How does an antibody hold a surface that is mostly loop and crowded with carboxylates? Burying an acidic side chain costs energy unless something replaces its water, and the hydrophobic groups and exposed backbone between the charges need partners of their own. That is the problem posed by this site on UMP kinase from Campylobacterota.

The target sequence: MGSDLIIKATKVDGIYDKDPNKFKDAKKLDTLSYNDALIGDIEVMDDTAISLAKDNKLPIVVCNMFKKGNLLQVIKHQQGVFSMVK

The starting antibody Fv: VH: QVQLVQSGAEVRKPGASVTVSCKTSGYIFIKRRIVWVRQAPGQGLEWMGVILPESGEVYFAQKFKGRVTLTRDTSTSTVFMELSSLRSDDTAIYYCARIKSIGTSYDEEDDSDFWGQGTLVTVSS VL: DIVMTQSPLSLPVTPGEAASISCRSSQSLDESPIGGYIDWYLQKPGQSPQLLIYLVSNRATGVPHRFSGSGSGTEFTLKISRVEAEDVGVYYCMQRSNTITFGQGTKVEIK

The predicted pose of the binder on its target:
Amino acid sequence: MGSDLIIKATKVDGIYDKDPNKFKDAKKLDTLSYNDALIGDIEVMDDTAISLAKDNKLPIVVCNMFKKGNLLQVIKHQQGVFSMVK
Amino acid sequence: QVQLVQSGAEVRKPGASVTVSCKTSGYIFIKRRIVWVRQAPGQGLEWMGVILPESGEVYFAQKFKGRVTLTRDTSTSTVFMELSSLRSDDTAIYYCARIKSIGTSYDEEDDSDFWGQGTLVTVSS
Amino acid sequence: DIVMTQSPLSLPVTPGEAASISCRSSQSLDESPIGGYIDWYLQKPGQSPQLLIYLVSNRATGVPHRFSGSGSGTEFTLKISRVEAEDVGVYYCMQRSNTITFGQGTKVEIK
Repeated sequence: MGSDLIIKATKVDGIYDKDPNKFKDAKKLDTLSYNDALIGDIEVMDDTAISLAKDNKLPIVVCNMFKKGNLLQVIKHQQGVFSMVK
Repeated sequence: QVQLVQSGAEVRKPGASVTVSCKTSGYIFIKRRIVWVRQAPGQGLEWMGVILPESGEVYFAQKFKGRVTLTRDTSTSTVFMELSSLRSDDTAIYYCARIKSIGTSYDEEDDSDFWGQGTLVTVSS
Repeated sequence: DIVMTQSPLSLPVTPGEAASISCRSSQSLDESPIGGYIDWYLQKPGQSPQLLIYLVSNRATGVPHRFSGSGSGTEFTLKISRVEAEDVGVYYCMQRSNTITFGQGTKVEIK
């Protein structure tokens, strides 16, 4: 893997339809487009940052960096539990 | 306490332009997107576009590209929608809205939608 | 452009009975386990639209449990288990994948 990534560290495994810490039936968004975030109002990070990522074609990975081994899996192998904006 | 208050009804002739304002309060203006939606008499809802107030970035439905301008004034927490080259079929109620956002921080605020009261624009000879 | 097609367009109901409204997308919206980026709105007579259901099946704050949503891919459904008088109005589905598009609306009336 030689490509640049933007990592958004969170307390949750990715972007969910509702709070996964409060709701057992919360469902994770696995992959979404930049326009899903910008136009569809899926709040990943500041809109300016999403727009810059889009312009530079930099994928955004949302993951829980407090889960053991998850950050390493995401960085080295693009595996583990995460949501991706591209 | 979130409020979106729109400017009053307008009457225009074909070929003119109209601007509708939408003043927001009760939240941090630059943090949330504002969409514009219209509804012709007896018809359904039609999305026109969205403004991202922090950057001023705008996105439009294809039907309205070239005729709609969205702007904002961060000092007054107000967004503006201008529709140019008006036709009689532009007669509609125009709404601004802050739609439900999906995010990663679930404890920030009441995550409901909020709509302005609507602005009737009438285009007639 | 994604087209959202609702059926029926007019739905007269008897109070206390169930009602069902469907919404079909022109393209699959099957992006994740969620099933699609579909919200449901109610516009009561003389009012602005208000959110009922977001992302297929999640009830917005204050929405009664008689409202439920389901679906995936190209087919989505809003159900009202026992229609009440205050449920009259026009119901819209809205998709928000890459763009925003509303269905034509379904007018629910008491007969």

Every structure and binding outcome here comes from computation, with no experiment behind it. Antibody residues carry H: or L: for the heavy or light chain, target residues have no prefix, and numbering runs sequentially along each chain. Each step modifies the best design so far, which we call the parent.

## Step 1: Polar side chains

H:E57T/H:K100N/L:I34Q/L:L55N is predicted to bind far worse than the starting design. In the parent, L:Ile34 rests against Asp17 and Leu29, L:Leu55 against Asp17, and H:Glu57 hydrogen-bonds to Ser51, while H:Lys100 only grazes Asp41. Making the light-chain pair polar may weaken that packing, but the variant has no reliable modelled pose to inspect.

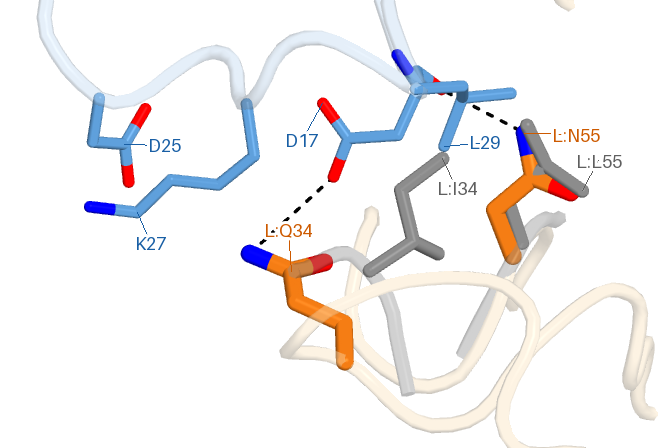
L:I34Q/L:L55N near Asp17, Lys27 and Leu29, with old side chains in gray, new ones in orange and target residues in blue. The close-ups each come from a single predicted structure, whose polar contacts are dashed; the description keeps to bonds found in a majority of the models.

## Step 2: Leucine and tyrosine trade places

H:L52Y/L:Y54L underperforms badly in silico. H:Leu52, in CDR-H2, lies against Asp47 in the parent, and the framework residue L:Tyr54 brushes Asp17 and Lys18. A tyrosine might crowd the helix around Asp47, though again no dependable pose emerges to tell us.

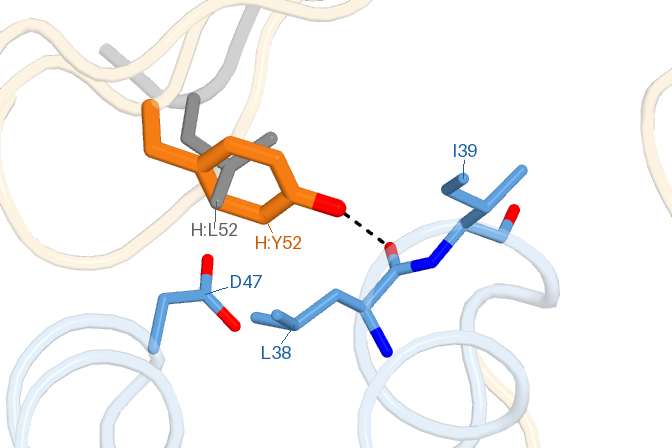
H:L52Y beside Leu38, Ile39 and Asp47.

## Step 3: Trimming two isoleucines

H:K31R/H:I99V/H:K100L/L:I34A is expected to hurt severely. The parent's lysines make little or no contact, but H:Ile99 covers Asp41 and L:Ile34 covers Asp17 and Leu29. Shorter side chains could leave gaps. L:Ile34 also changed in step 1, which makes it a suspect, but with the pose uncertain we cannot convict it.

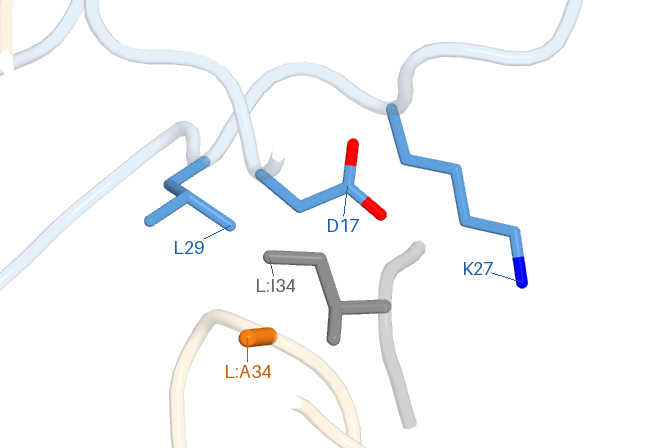
L:I34A near Asp17, Lys27 and Leu29.

## Step 4: Rearranging charges

For H:S101D/L:S32R/L:Y37I/L:N98D, the prediction is far worse binding. H:Ser101 had hydrogen-bonded to Asp41; aspartate now puts negative charge beside both Asp41 and Glu43. L:Asp98 gives up the asparagine's bonds to Ser33 and Asp36, L:Ile37 keeps only Ile42 of the tyrosine's partners, and L:Arg32 hardly reaches Asp36. Repulsion from this acidic surface is a plausible cause.

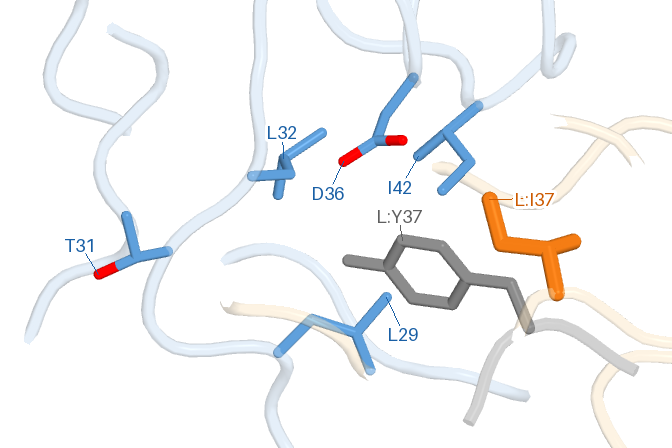
L:Y37I among Leu29, Asp36 and Ile42.

## Step 5: Light-chain polar contacts

L:N58G/L:S97K is predicted to bind worse. Glycine removes the hydrogen bonds from L:Asn58, in CDR-L2, to Asp17 and Lys18. Lysine looks like a natural partner for Asp36, yet it scarcely meets the residue that L:Ser97 had bonded. Opposite charges need suitable geometry too.

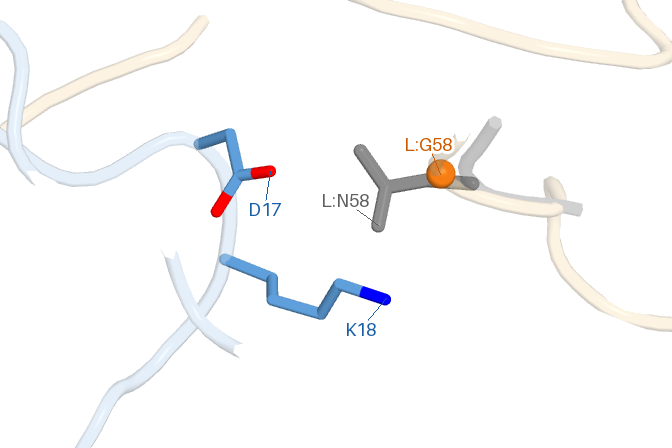
L:N58G next to Asp17 and Lys18.

## Step 6: Two positions in CDR-H3

H:S101R/H:Y106F outperforms the parent in silico. Arginine replaces the serine's hydrogen bonds with a salt bridge to Asp41 and lies along Glu43. Phenylalanine loses the hydroxyl's bond to the Tyr16 backbone but keeps the ring against Lys18, Asp19 and Pro20.

Nearby, H:Gly103 now pairs with the Tyr16 backbone, H:Ser105 bonds to Glu43, and H:Arg32 forms a salt bridge with Asp41. Set beside step 4, this suggests that H:101 prefers positive charge to negative, although neither substitution is tested alone. Both carry forward.

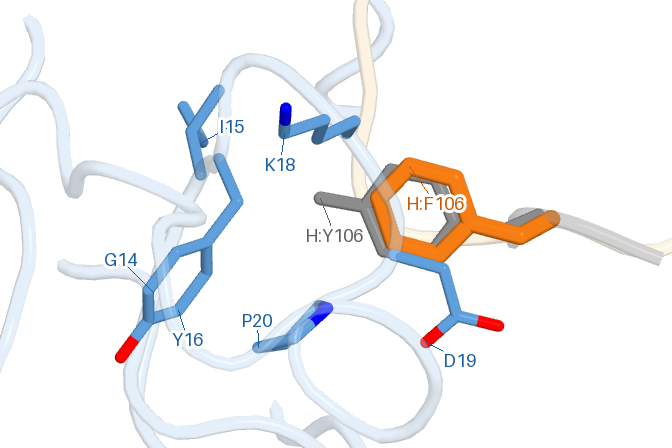
H:Y106F alongside Tyr16, Lys18, Asp19 and Pro20.

## Step 7: Around Ile42

H:I102V/L:Y37L is expected to help, and becomes the new parent. H:Val102 retains Ile42 and the backbone bond to Glu43, loses the one to Asp41, and adds packing on Asp17. L:Leu37 keeps Asp36 but leaves Leu29 and Ile42. Meanwhile H:Thr104 gains hydrogen bonds to Glu43, and H:Phe106 reaches Tyr16. Perhaps the smaller side chains let CDR-H3 settle more closely.

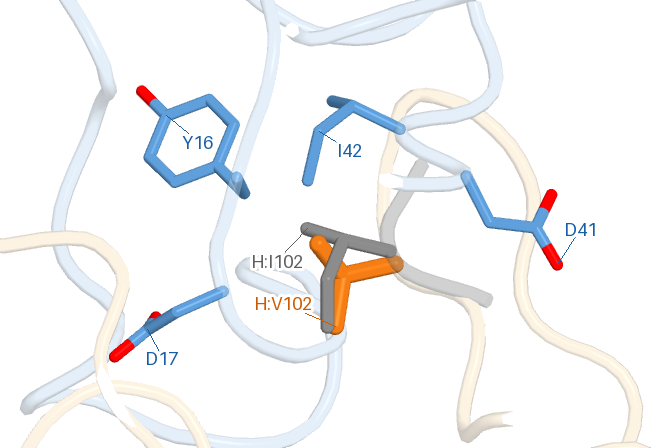
H:I102V near Tyr16, Asp17, Asp41 and Ile42.

## Step 8: CDR-H1, CDR-H3 and CDR-L1

H:R33T/H:T104I/L:E31V/L:S32P is predicted to bind better. L:Val31 removes a negative charge near Asp36 and packs on Leu32. L:Pro32 makes a backbone hydrogen bond with Asp30, which serine barely approached. H:Ile104 trades the threonine's side-chain bond to Glu43 for packing, keeping Ile15 and the backbone pairing.

H:Thr33 surrenders salt bridges to Asp41 and Asp47, though it still bonds to the Leu38 backbone. Relieved repulsion and a better fit may outweigh that loss, but we cannot divide the credit. All four substitutions stay.

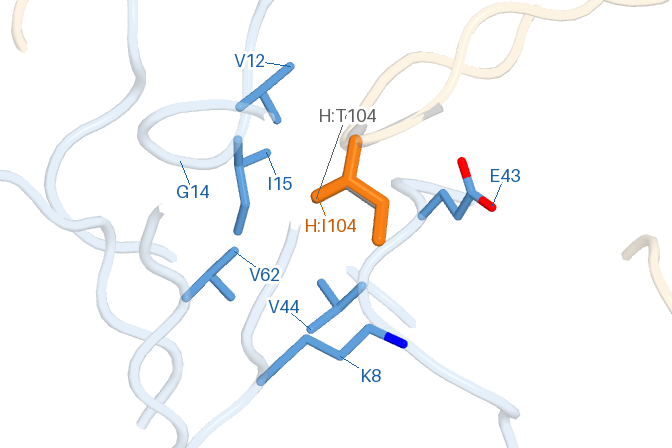
H:T104I near Ile15, Glu43, Val44 and Val62.

## Step 9: The middle of CDR-H3

H:V102K/H:G103T is expected to hurt greatly. Lysine keeps the valine's contacts and even adds a bond to the Asp17 backbone. Threonine, however, loses the glycine's backbone pairing with Tyr16 and sits against Glu43. H:Thr33 also lets go of Leu38 and Asp41, suggesting a wider shift, possibly because the loop cannot accommodate a side chain at H:103.

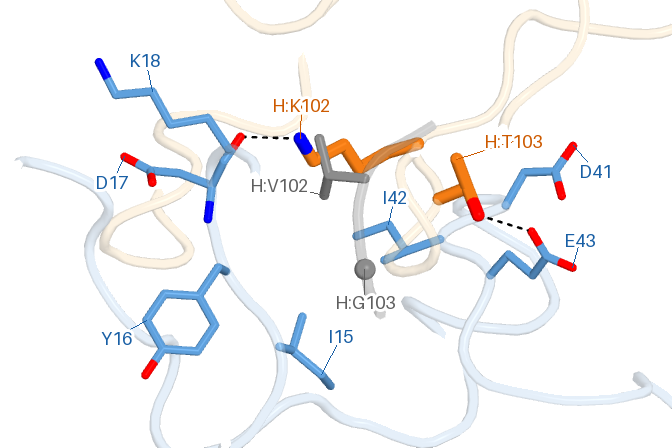
H:V102K/H:G103T between Tyr16, Asp17, Ile42 and Glu43.

## Step 10: CDR-H1 and CDR-H2

H:R32I/H:Y59G leaves predicted binding about the same, so the parent stays. The salt bridge from H:Arg32 to Asp41 disappears, as do H:Tyr59's packing on Ile39 and bond to Lys54. The contacts do not explain this tolerance; those interactions may simply contribute little.

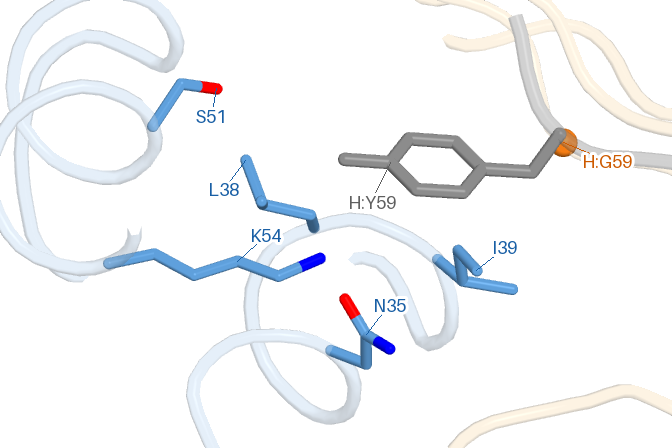
H:Y59G near Leu38, Ile39 and Lys54.

## Step 11: Across both chains

H:I99L/H:S105E/L:V31I/L:N98S performs much like the parent in silico and is not kept. H:Leu99 draws back from Gly40 and Asp41, while L:Ile31 still covers Leu32. L:Ser98 preserves the bonds to Ser33 and Asp36. H:Glu105 brings like charge near Glu43 but retains its backbone bond, so an added acid is not always ruinous.

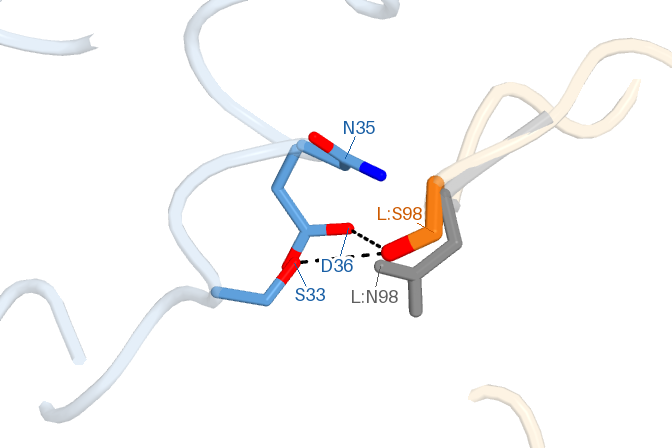
L:N98S beside Ser33, Asn35 and Asp36.

## Step 12: The third loop of each chain

H:G103Y/L:R96N underperforms by a wide margin in silico. Tyrosine forfeits the glycine's pairing with Tyr16, and neighboring H:Ile104 and H:Ser105 lose backbone bonds to Glu43. L:Asn96 also drops the arginine's bond to the Gly40 backbone. Either could matter, but both replacements of H:Gly103 have now broken the Tyr16 link, which suggests a need for glycine.

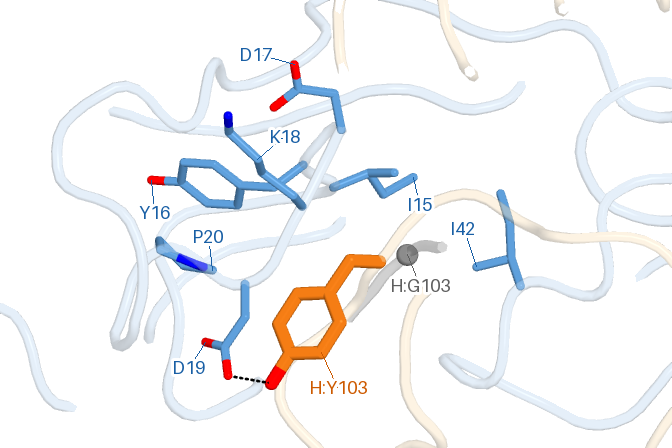
H:G103Y near Ile15, Tyr16 and Asp17.

## Step 13: Aliphatic exchanges

H:I99L/L:V31I, half of step 11, is expected neither to help nor to hurt appreciably. L:Ile31 adds Leu29 to its contact with Leu32, while H:Leu99 loosens from Gly40 and Asp41, and H:Arg101 loses its salt bridge. Gains and losses may cancel. We keep the parent.

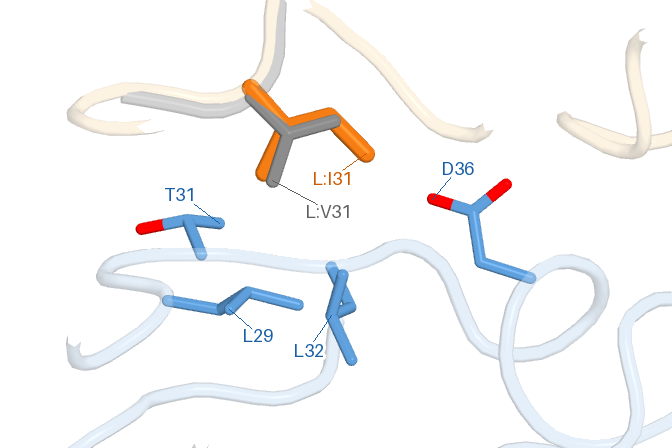
L:V31I beside Leu29 and Leu32.

## Step 14: Isoleucine to leucine

With H:I104L/L:T99N, predicted binding hardly moves, and the parent stands. Leucine reaches beyond Ile15 and Glu43 to Lys8, Val44 and Val62. L:99 only skims Ile39 either way, and L:Ser97 loses its bond to Asp36. Broader packing does not guarantee a better prediction.

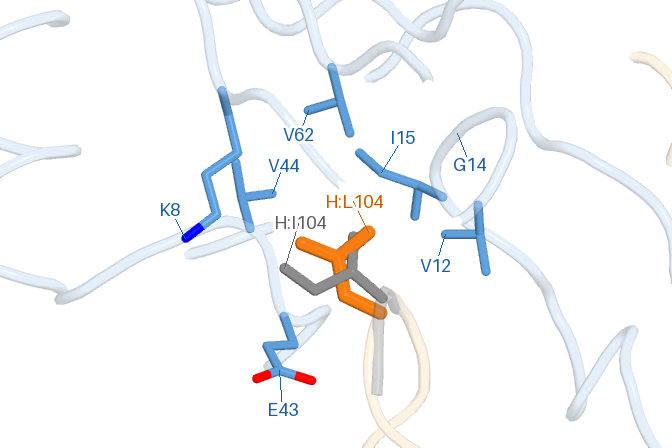
H:I104L among Lys8, Ile15, Glu43, Val44 and Val62.

## Step 15: Facing Asp36

L:S97R/L:N98S roughly ties the parent in silico and does not replace it. Arginine makes the salt bridge to Asp36 that lysine missed in step 5, and L:Ser98 maintains the bonds to Ser33 and Asp36. The bridge replaces an existing hydrogen bond, which may be why little is gained.

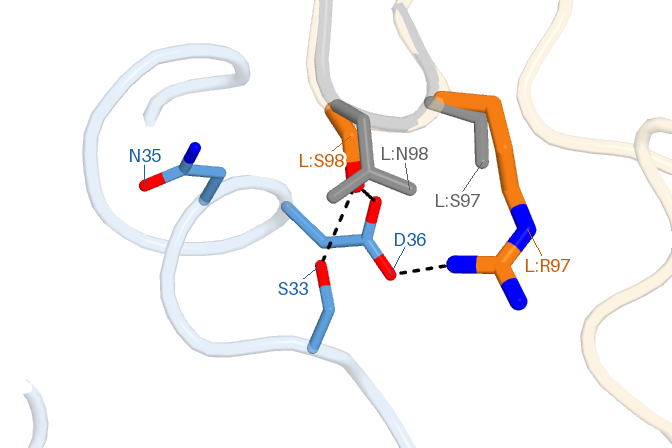
L:S97R/L:N98S facing Ser33, Asn35 and Asp36.

## Step 16: A tryptophan in CDR-L1

H:R32N/H:L52M/H:Y59L/L:P33W is predicted to bind worse. H:Asn32 exchanges a salt bridge for a hydrogen bond to Asp41, H:Leu59 loses Lys54, and H:Met52 spreads from Leu38 to Ile39 and Asp47. L:Trp33 bonds to Asp30 but leaves Lys28, and L:Pro32 loses its backbone pairing with Asp30. Since step 10 tolerated changes at H:32 and H:59, suspicion falls on the methionine or a reshaped CDR-L1.

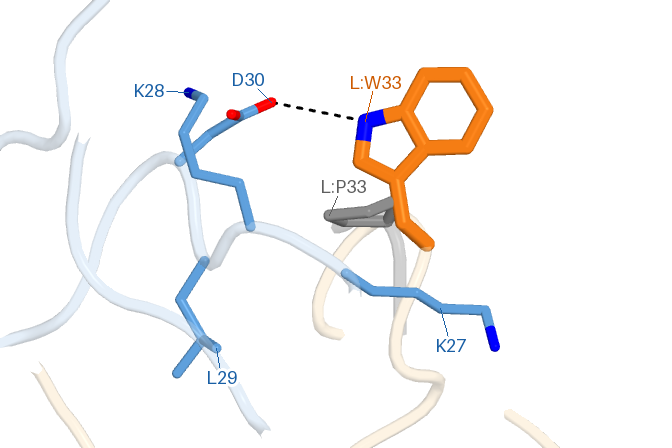
L:P33W near Lys27, Lys28, Leu29 and Asp30.

## What this target wants

The best design is the one from step 8, combining H:R33T/H:S101R/H:I102V/H:T104I/H:Y106F with L:E31V/L:S32P/L:Y37L. It is predicted to bind far better than the start, with a confidently modelled interface.

Its sequence: VH: QVQLVQSGAEVRKPGASVTVSCKTSGYIFIKRTIVWVRQAPGQGLEWMGVILPESGEVYFAQKFKGRVTLTRDTSTSTVFMELSSLRSDDTAIYYCARIKRVGISFDEEDDSDFWGQGTLVTVSS VL: DIVMTQSPLSLPVTPGEAASISCRSSQSLDVPPIGGLIDWYLQKPGQSPQLLIYLVSNRATGVPHRFSGSGSGTEFTLKISRVEAEDVGVYYCMQRSNTITFGQGTKVEIK

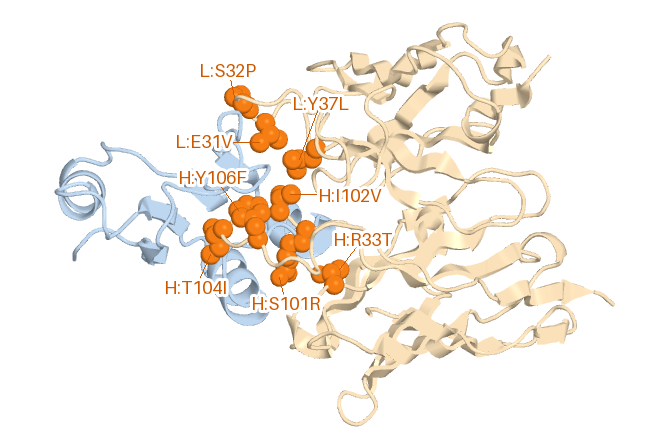
The final complex, with the target in pale blue, the antibody in pale orange and side chains that differ from the start as orange spheres.

The predictions favor a CDR-H3 that pairs its backbone with Tyr16 and Glu43. That means arginine at H:101 facing Asp41, a compact valine at H:102, glycine at H:103, isoleucine or leucine at H:104 against Ile15, and an aromatic ring at H:106 against Pro20.

On the light chain, they favor aliphatic side chains at L:31, L:34 and L:37 to meet Leu32, Leu29 and Ile42, with prolines at L:32 and L:33. The better designs retain L:Asn58 for Asp17 and Lys18, L:Arg96 for the Gly40 backbone, and hydrogen-bonding groups at L:97 and L:98 for Asp36 and Ser33.

They argue against a side chain at H:103, acids at H:101 or L:98, and removing the hydrophobic bulk of L:34, although each warning comes from substitutions made in groups. On this acidic surface, the modelled gains go with close fit and backbone pairing, and an extra salt bridge need not add anything.